Designing a minibinder against TsaE

The site on this target poses a mixed chemical problem. An exposed strand edge offers backbone hydrogen bonds, the surface between that strand and a nearby helix is largely nonpolar, and the surrounding loops carry several acidic side chains. A binder must satisfy all three without burying an unpaired charge. The target is TsaE, a tRNA threonylcarbamoyladenosine biosynthesis protein from Fundidesulfovibrio. Every structure and every claim about binding here comes from computational prediction, not from measurement.

Target sequence: MTRIDLPDEAATLALGRALALSLPDGWDRPTALLQAELGSGKTTLARGFVSALPGAQDAEVASPSFNLANVYPTKPPVVHMDLYRLGEGALDDGLEELLEAGHCPGQVALVEWAQFLPGEHTPRERLDIRILHSGAGRLAELTAHGENARRWLTRTLETFYKSG

Starting binder, 92 residues: MSYIEFFKELLELARDLAERYKIQVKIRVKSSGGKVVFIIKLSNKDGSMSISLVFDENNEPKVEEGAEEAEKSKIFPPIYRAILRFIRRRRR

Modelled complex:
């Protein structure tokens, strides 16, 4: 587990940008699972991510809210899902299978509220990102699962701290 | 085919449309009275539109709303035709 201090919104955006700029080669569907309380900066992180990709000018990043999925026309395309409604007793177990079954080349998945996934349906290869309140700012906790996610995390840290 | 399998294929279509036509695609799913309805919102800088598909496990999904608007749209007609081809491919 890696910890990153995020003193303000700009730092959260910068972490998002670092993640996008550090995508590993050869991973067909890079997946990040975002876990945080309301108002903790998950959507700000996603905005930073999408803003760093080619095609960002055609994307309007917002919390998916009542939409289960927003698909942004970046390169690669980004699938941004929000599982909060599963916690409200909304539809359905099938979204977990989407996270596991993705064989869509060049697709990135950002999944908010991933703590509502049953453990048996959690993707084996993933980057877990937890954003916590910490004093006046935030703390990001990042955990890589699998070789592709470890490469992603390592490159992200290099990018994030080097841009300073 | 289950609605889960349909949603997986719909997400693949949405990714392809987003990349090909540089549009944003939003997907909402509702369930009421044994029906599953997928609401697909397509948008770009020039406008937006929505299409509703009623899923039926045993039959071809049907466009419930948005077909006429989609066919008359100067922005989205090729996208609507792509959605129709997607629907028809499920009826081998």
């Amino acid at each position: 587990m890696t910890r990153i201090d995020l003193p303000d919104e700009a730092a959260t955006l910068a972490l998002g940008r670092a993640l996008a700029l550090s995508l590993p080669d050869g991973w067909d569907r890079p997946t990040a699972l975002l876990q945080a309380e309301l108002g903790s900066g998950k959507t700000t992180l996603a905005r930073g991510f999408v803003s760093a990709l080619p095609g960002a000018q055609d994307a309007e990043v917002a919390s998916p809210s009542f939409n289960l999925a927003n698909v942004y026309p970046t390169k690669p395309p980004v699938v941004h899902m929000d599982l909060y409604r599963l916690g409200e007793g909304a539809l359905d177990d099938g979204l977990e299978e989407l996270l596991e079954a993705g064989h869509c080349p060049g697709q990135v998945a950002l999944v908010e509220w991933a703590q509502f996934l049953p453990g048996e349906h959690t993707p084996r290869e993933r980057l877990d990102i937890r954003i916590l309140h910490s004093g006046a700012g935030r703390l990001a906790e990042l955990t890589a699962h699998g070789e592709n996610a470890r490469r992603w995390l390592t490159r992200t840290l290099e990018t994030f701290y080097k841009s300073g | 085919m289950s609605y889960i399998e349909f949603f997986k294929e719909l997400l693949e279509l949405a990714r392809d449309l987003a990349e090909r036509y540089k549009i944003q695609v939003k997907i909402r799913v509702k369930s009421s009275g044994g029906k599953v309805v997928f609401i697909i919102k397509l948008s770009n800088k020039d406008g937006s539109m929505s299409i509703s598909l009623v899923f039926d496990e045993n039959n071809e999904p049907k466009v419930e709303e948005g077909a006429e608007e989609a066919e008359k749209s100067k922005i989205f007609p090729p996208i609507y035709r792509a959605i129709l081809r997607f629907i028809r491919r499920r009826r081998r």

The binder's first strand pairs with target L68, A69 and V71, while its first helix lies across the target from D92 and L98 toward P73 and P77. Each round mutates the binder and compares the result with the reference, the best design so far.

Round 1 makes L11R, R15N and K45R. Binder L11 grazes target A69, V71 and L98, R15 rests against target P77, C104 and Q107, and K45 has no steady partner. The variant ranks far worse. No reliable pose emerges, so new contacts cannot be read. Plausibly, arginine at 11 forces a charge against nonpolar surface, while asparagine at 15 lacks reach.

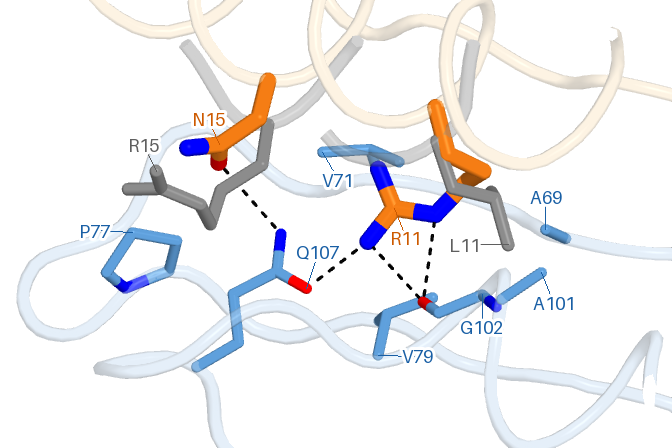
L11R and R15N near target A69, V71, P77 and Q107, with old side chains gray, new ones orange and target residues blue. In every panel, a dashed line is a polar contact in that particular model; the text counts only contacts that most of the models share.

Round 2 brings A14N, R15K and A18L to the first helix. A14 brushes target V71, R15 meets target P77, C104 and Q107, and A18 sits on target P73. The set is computed to be unfavorable. N14 has no steady contact, K15 hydrogen-bonds to the backbone of target P105, and L18 only skims P73. Larger residues at 14 and 18 may keep the helix from settling closely.

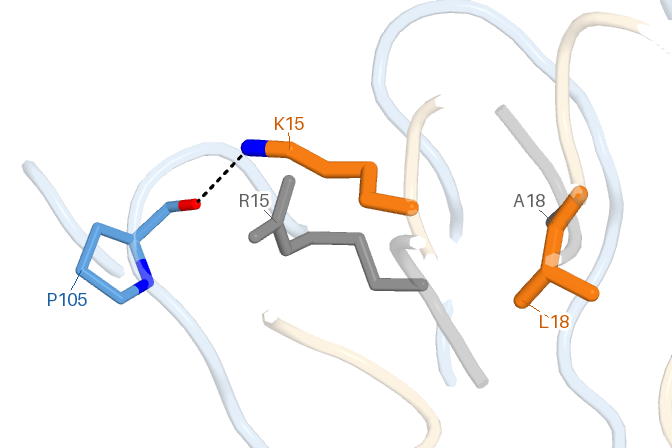
R15K and A18L with target P105, the old binder superimposed on the new pose.

Round 3 pairs L11I with V29M. L11 lightly touches target A69, V71 and L98, and V29 lies against target L91. By the model, this binder is less likely to bind. I11 reaches target V79, but M29 loses steady contact, and binder K22 comes near the like charge of target K75. The lost packing or the repulsion could be responsible.

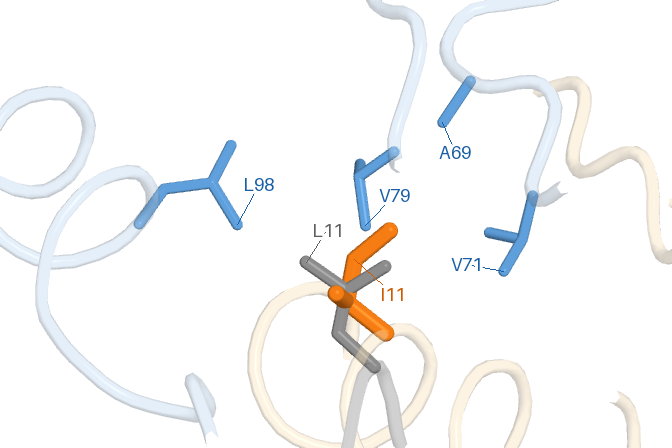
L11I beside target A69, V71, V79 and L98.

Round 4 tries I4F, V29I and K30H. I4 contacts target G94 and E97, V29 contacts target L91, and K30 has no lasting partner. The mutations are predicted to destabilize the complex. F4 adds L91 to its neighbors, I29 shifts to target L68, and H30 stays unengaged. The contacts give no clear explanation, though extra bulk near L91 may fit poorly.

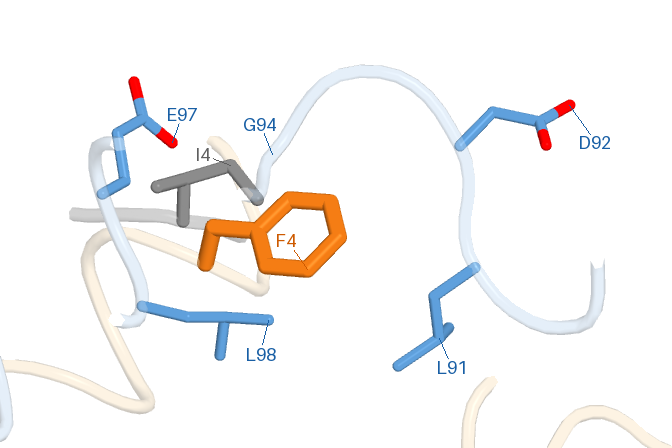
I4F among target L91, D92, G94, E97 and L98.

Round 5 combines Y3F, L11I and K26L. Y3 leans on target D92, L11 grazes target A69, V71 and L98, and K26 lies along target N67 and N70. This design ranks worse. F3 leaves D92, I11 makes only glancing contacts, and binder E19 loses target P77. L26 still meets both asparagines, but its side chain cannot hydrogen-bond to them. Both variants carrying L11I fall behind, which casts suspicion on it without isolating it.

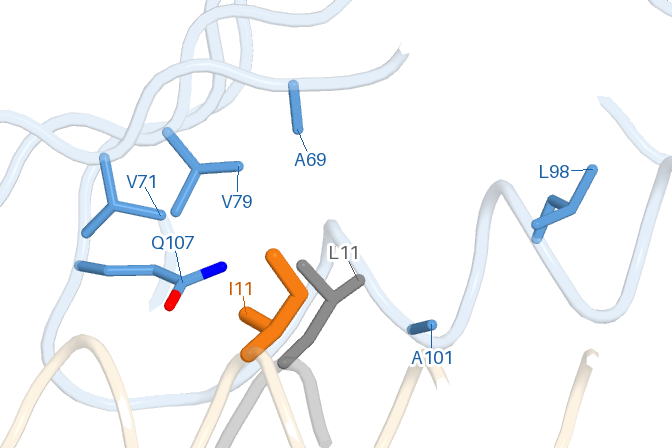
L11I with target A69, V79, A101 and Q107.

Round 6 introduces Y3P and K26R, replacing the tyrosine against target D92 and the lysine along target N67 and N70. The pair is computed to be favorable and becomes the reference. P3 has no steady target contact, while R26 forms a salt bridge with target E60 and binder F7 gains target M81. Arginine's long reach suits this acidic loop, and proline is often tolerated at the start of a helix. Either mutation could supply the gain.

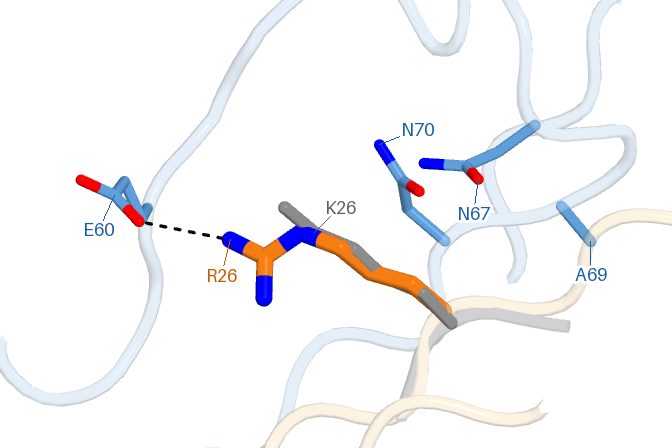
K26R near target E60, N67, A69 and N70.

Round 7 makes K45R and S50L. In the new reference, K45 forms a salt bridge with target D58, and S50 has no steady contact. The ranking is essentially unchanged, so neither mutation is kept. Both new side chains stay off the target, suggesting that the D58 bridge matters little and that the helix mutations caused the loss in round 1.

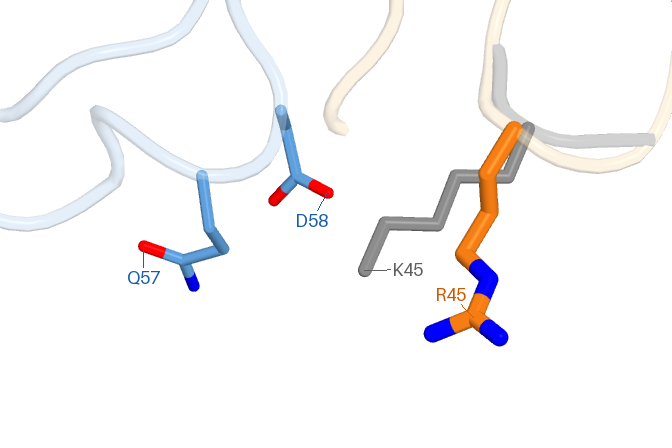
K45R near target Q57 and D58.

Round 8 tests E19M, S31K and R88E. E19 touches target P77, S31 skims target A90, and binder R88, in the second helix, has no steady contact. The set is predicted to stabilize the complex, and all three mutations carry forward. M19 spreads over target P73, T74, K75 and P77, where a flexible nonpolar chain should suit the proline rings. K31 forms a salt bridge with target D92, and binder K8 gains one with target E100. The new glutamate at 88 stays off the target. No mutation can take the credit alone.

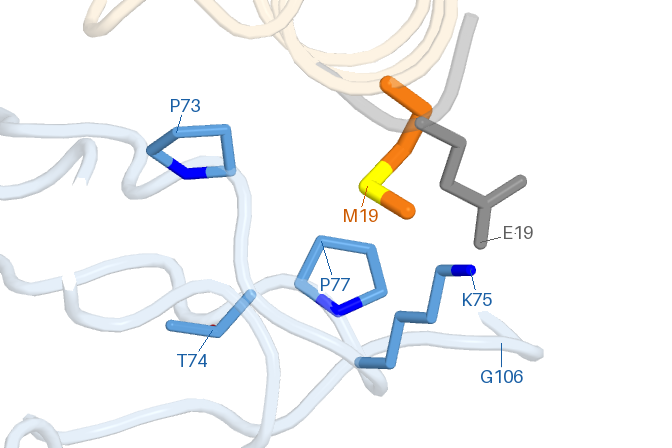
E19M beside target P73, T74, K75 and P77.

Round 9 applies F7L, Q24R and K30N. F7 nestles among target L68, M81, L98 and A101. Q24 hydrogen-bonds to the backbone of target E60 and rests on target Y72, while K30 grazes target A90. The model finds this variant far less likely to bind. L7 keeps only L68 and L98, R24 retains the glutamine's contacts, N30 is unengaged, and binder R26 loses its salt bridge. Underfilling the nonpolar patch at position 7 is a likely contributor.

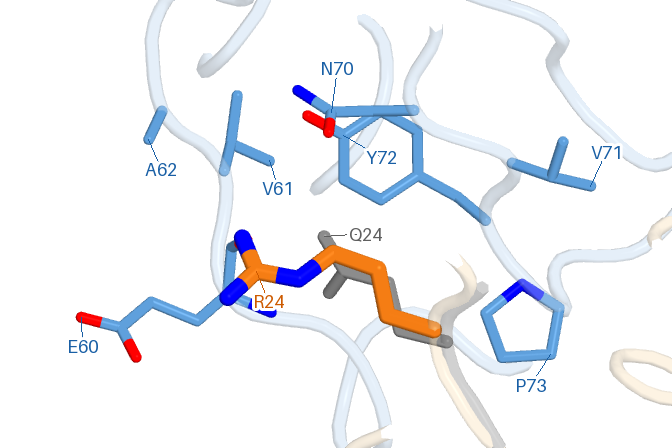
Q24R with target E60, N70, V71 and Y72.

Round 10 makes Q24A and I27F. Q24 contacts the E60 backbone and Y72 of the target, and I27 pairs through its backbone with target L68 and A69. The result is computed to be strongly unfavorable. A24 only brushes its neighbors, while F27 keeps the pairing and presses against A69. Binder R15 loses a hydrogen bond to target P105. Alanine may leave Y72 uncovered, or the new ring may crowd the paired strands.

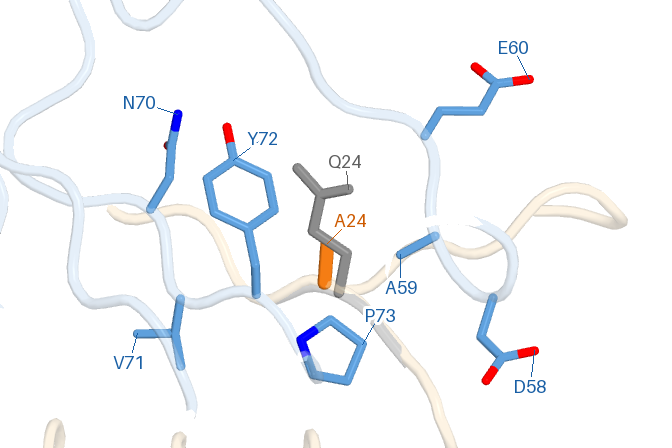
Q24A near target A59, E60, V71, Y72 and P73.

Round 11 tries I23V and R26K. I23 lightly touches target V71 and P73, and R26 bridges to target E60. The variant ranks level with the reference and is set aside. V23 makes the same light contacts, while K26 gives up the bridge and skims target N67, A69 and N70. That bridge thus appears dispensable here, a caution against crediting it for round 6.

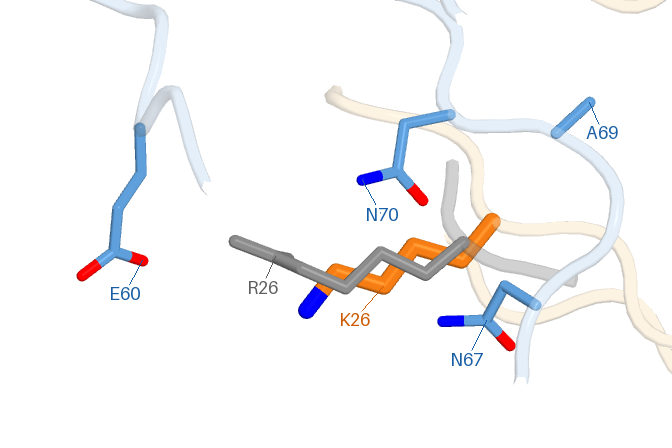
R26K near target E60, N67, A69 and N70.

Round 12 introduces Q24W and V25E. Q24 meets the E60 backbone and Y72 of the target, and V25 pairs with target V71. The computed effect is about neutral, and the reference stands. W24 loses the hydrogen bond but covers target D58, A59 and Y72, so broader packing may compensate. E25 preserves the pairing, which uses backbone atoms.

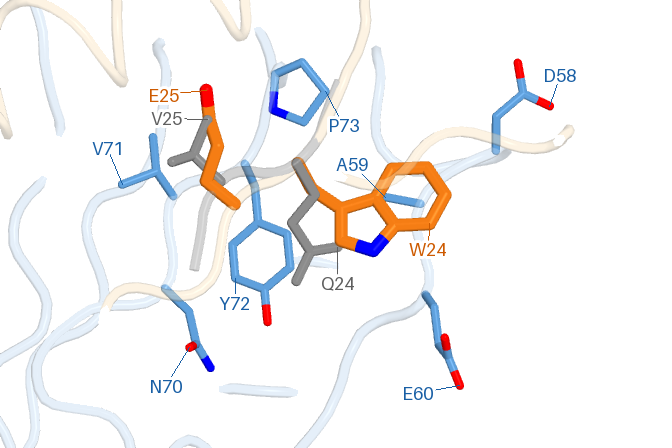
Q24W and V25E with target D58, A59, V71 and Y72.

Round 13 makes K8R and R28Q. K8 bridges to target E100 and touches target A101, and R28 lies on target F66. By the model, binding is about as likely as before, and the pair is dropped. R8 merely grazes target E97, while Q28 keeps F66. The lost bridge may be worth little because water competes for exposed charges.

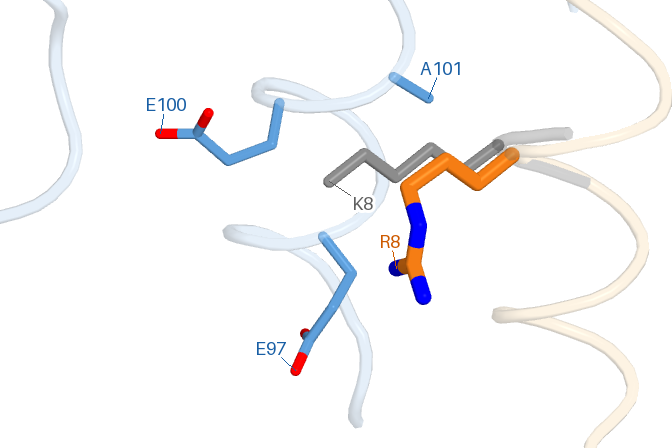
K8R near target E97, E100 and A101.

Round 14 tests E12L and P78A. E12 just reaches target C104, and P78, in the binder's second helix, has no steady contact. The design ranks better and becomes the reference. Neither new residue holds a target contact, yet binder R28 gains a salt bridge with target E88, K30 also meets that glutamate, and K31 settles on target A90. The effect is presumably indirect: replacing a proline may steady the helix, and removing a glutamate may ease repulsion from the acidic site.

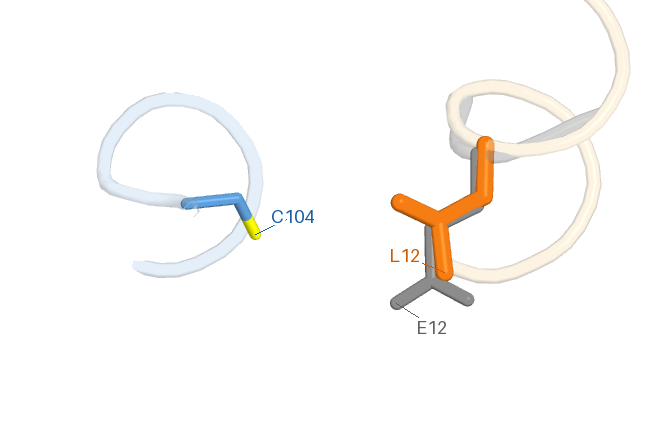
E12L near target C104.

Round 15 pairs I23V with V29A. I23 brushes target V71 and P73, and V29 contacts target L68 and L91. Predicted stability hardly changes, and the reference stays. V23 keeps its light contacts, and A29 retains only L91. Position 29 seems to tolerate shrinking, whereas both variants that enlarged it ranked worse, albeit alongside other mutations.

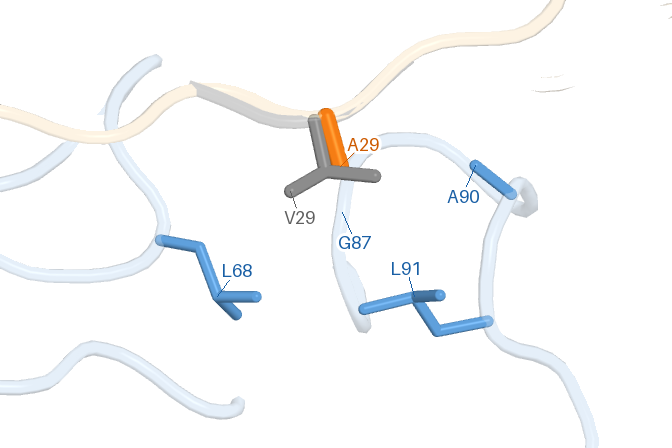
V29A among target L68, G87, A90 and L91.

The best design overall comes from round 14 and carries Y3P, E12L, E19M, K26R, S31K, P78A and R88E. It ranks far better than the start, and its interface is predicted with confidence.

Final binder: MSPIEFFKELLLLARDLAMRYKIQVRIRVKKSGGKVVFIIKLSNKDGSMSISLVFDENNEPKVEEGAEEAEKSKIFPAIYRAILRFIERRRR

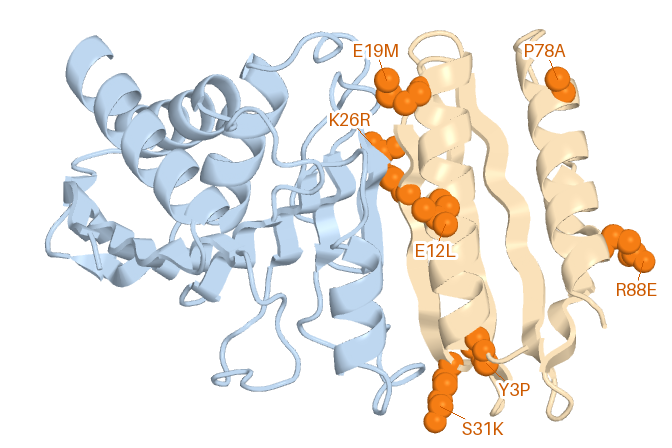
The final complex, with the target pale blue, the binder pale orange and side chains that differ from the start as orange spheres.

The predictions favor a binder that pairs its backbone at 25 and 27 with target V71, A69 and L68 and covers the adjoining surface with fitted nonpolar side chains. That means isoleucine at 4, an aromatic ring at 7 against target M81 and L98, leucine at 11, and a small residue at 29 beside target L91. Toward target P73 and P77, they favor arginine at 15, alanine at 18 and methionine at 19, with a side chain at 24 large enough to cover target Y72. Basic residues at 8, 26 and 28 complement target E100, E60 and E88, although each bridge tested appears expendable.

Because the mutations come in groups, the warnings are inferences too. The predictions argue against a charge at 11, smaller residues at 7 or 15, alanine at 24, and added bulk at 4, 14, 18, 27 or 29.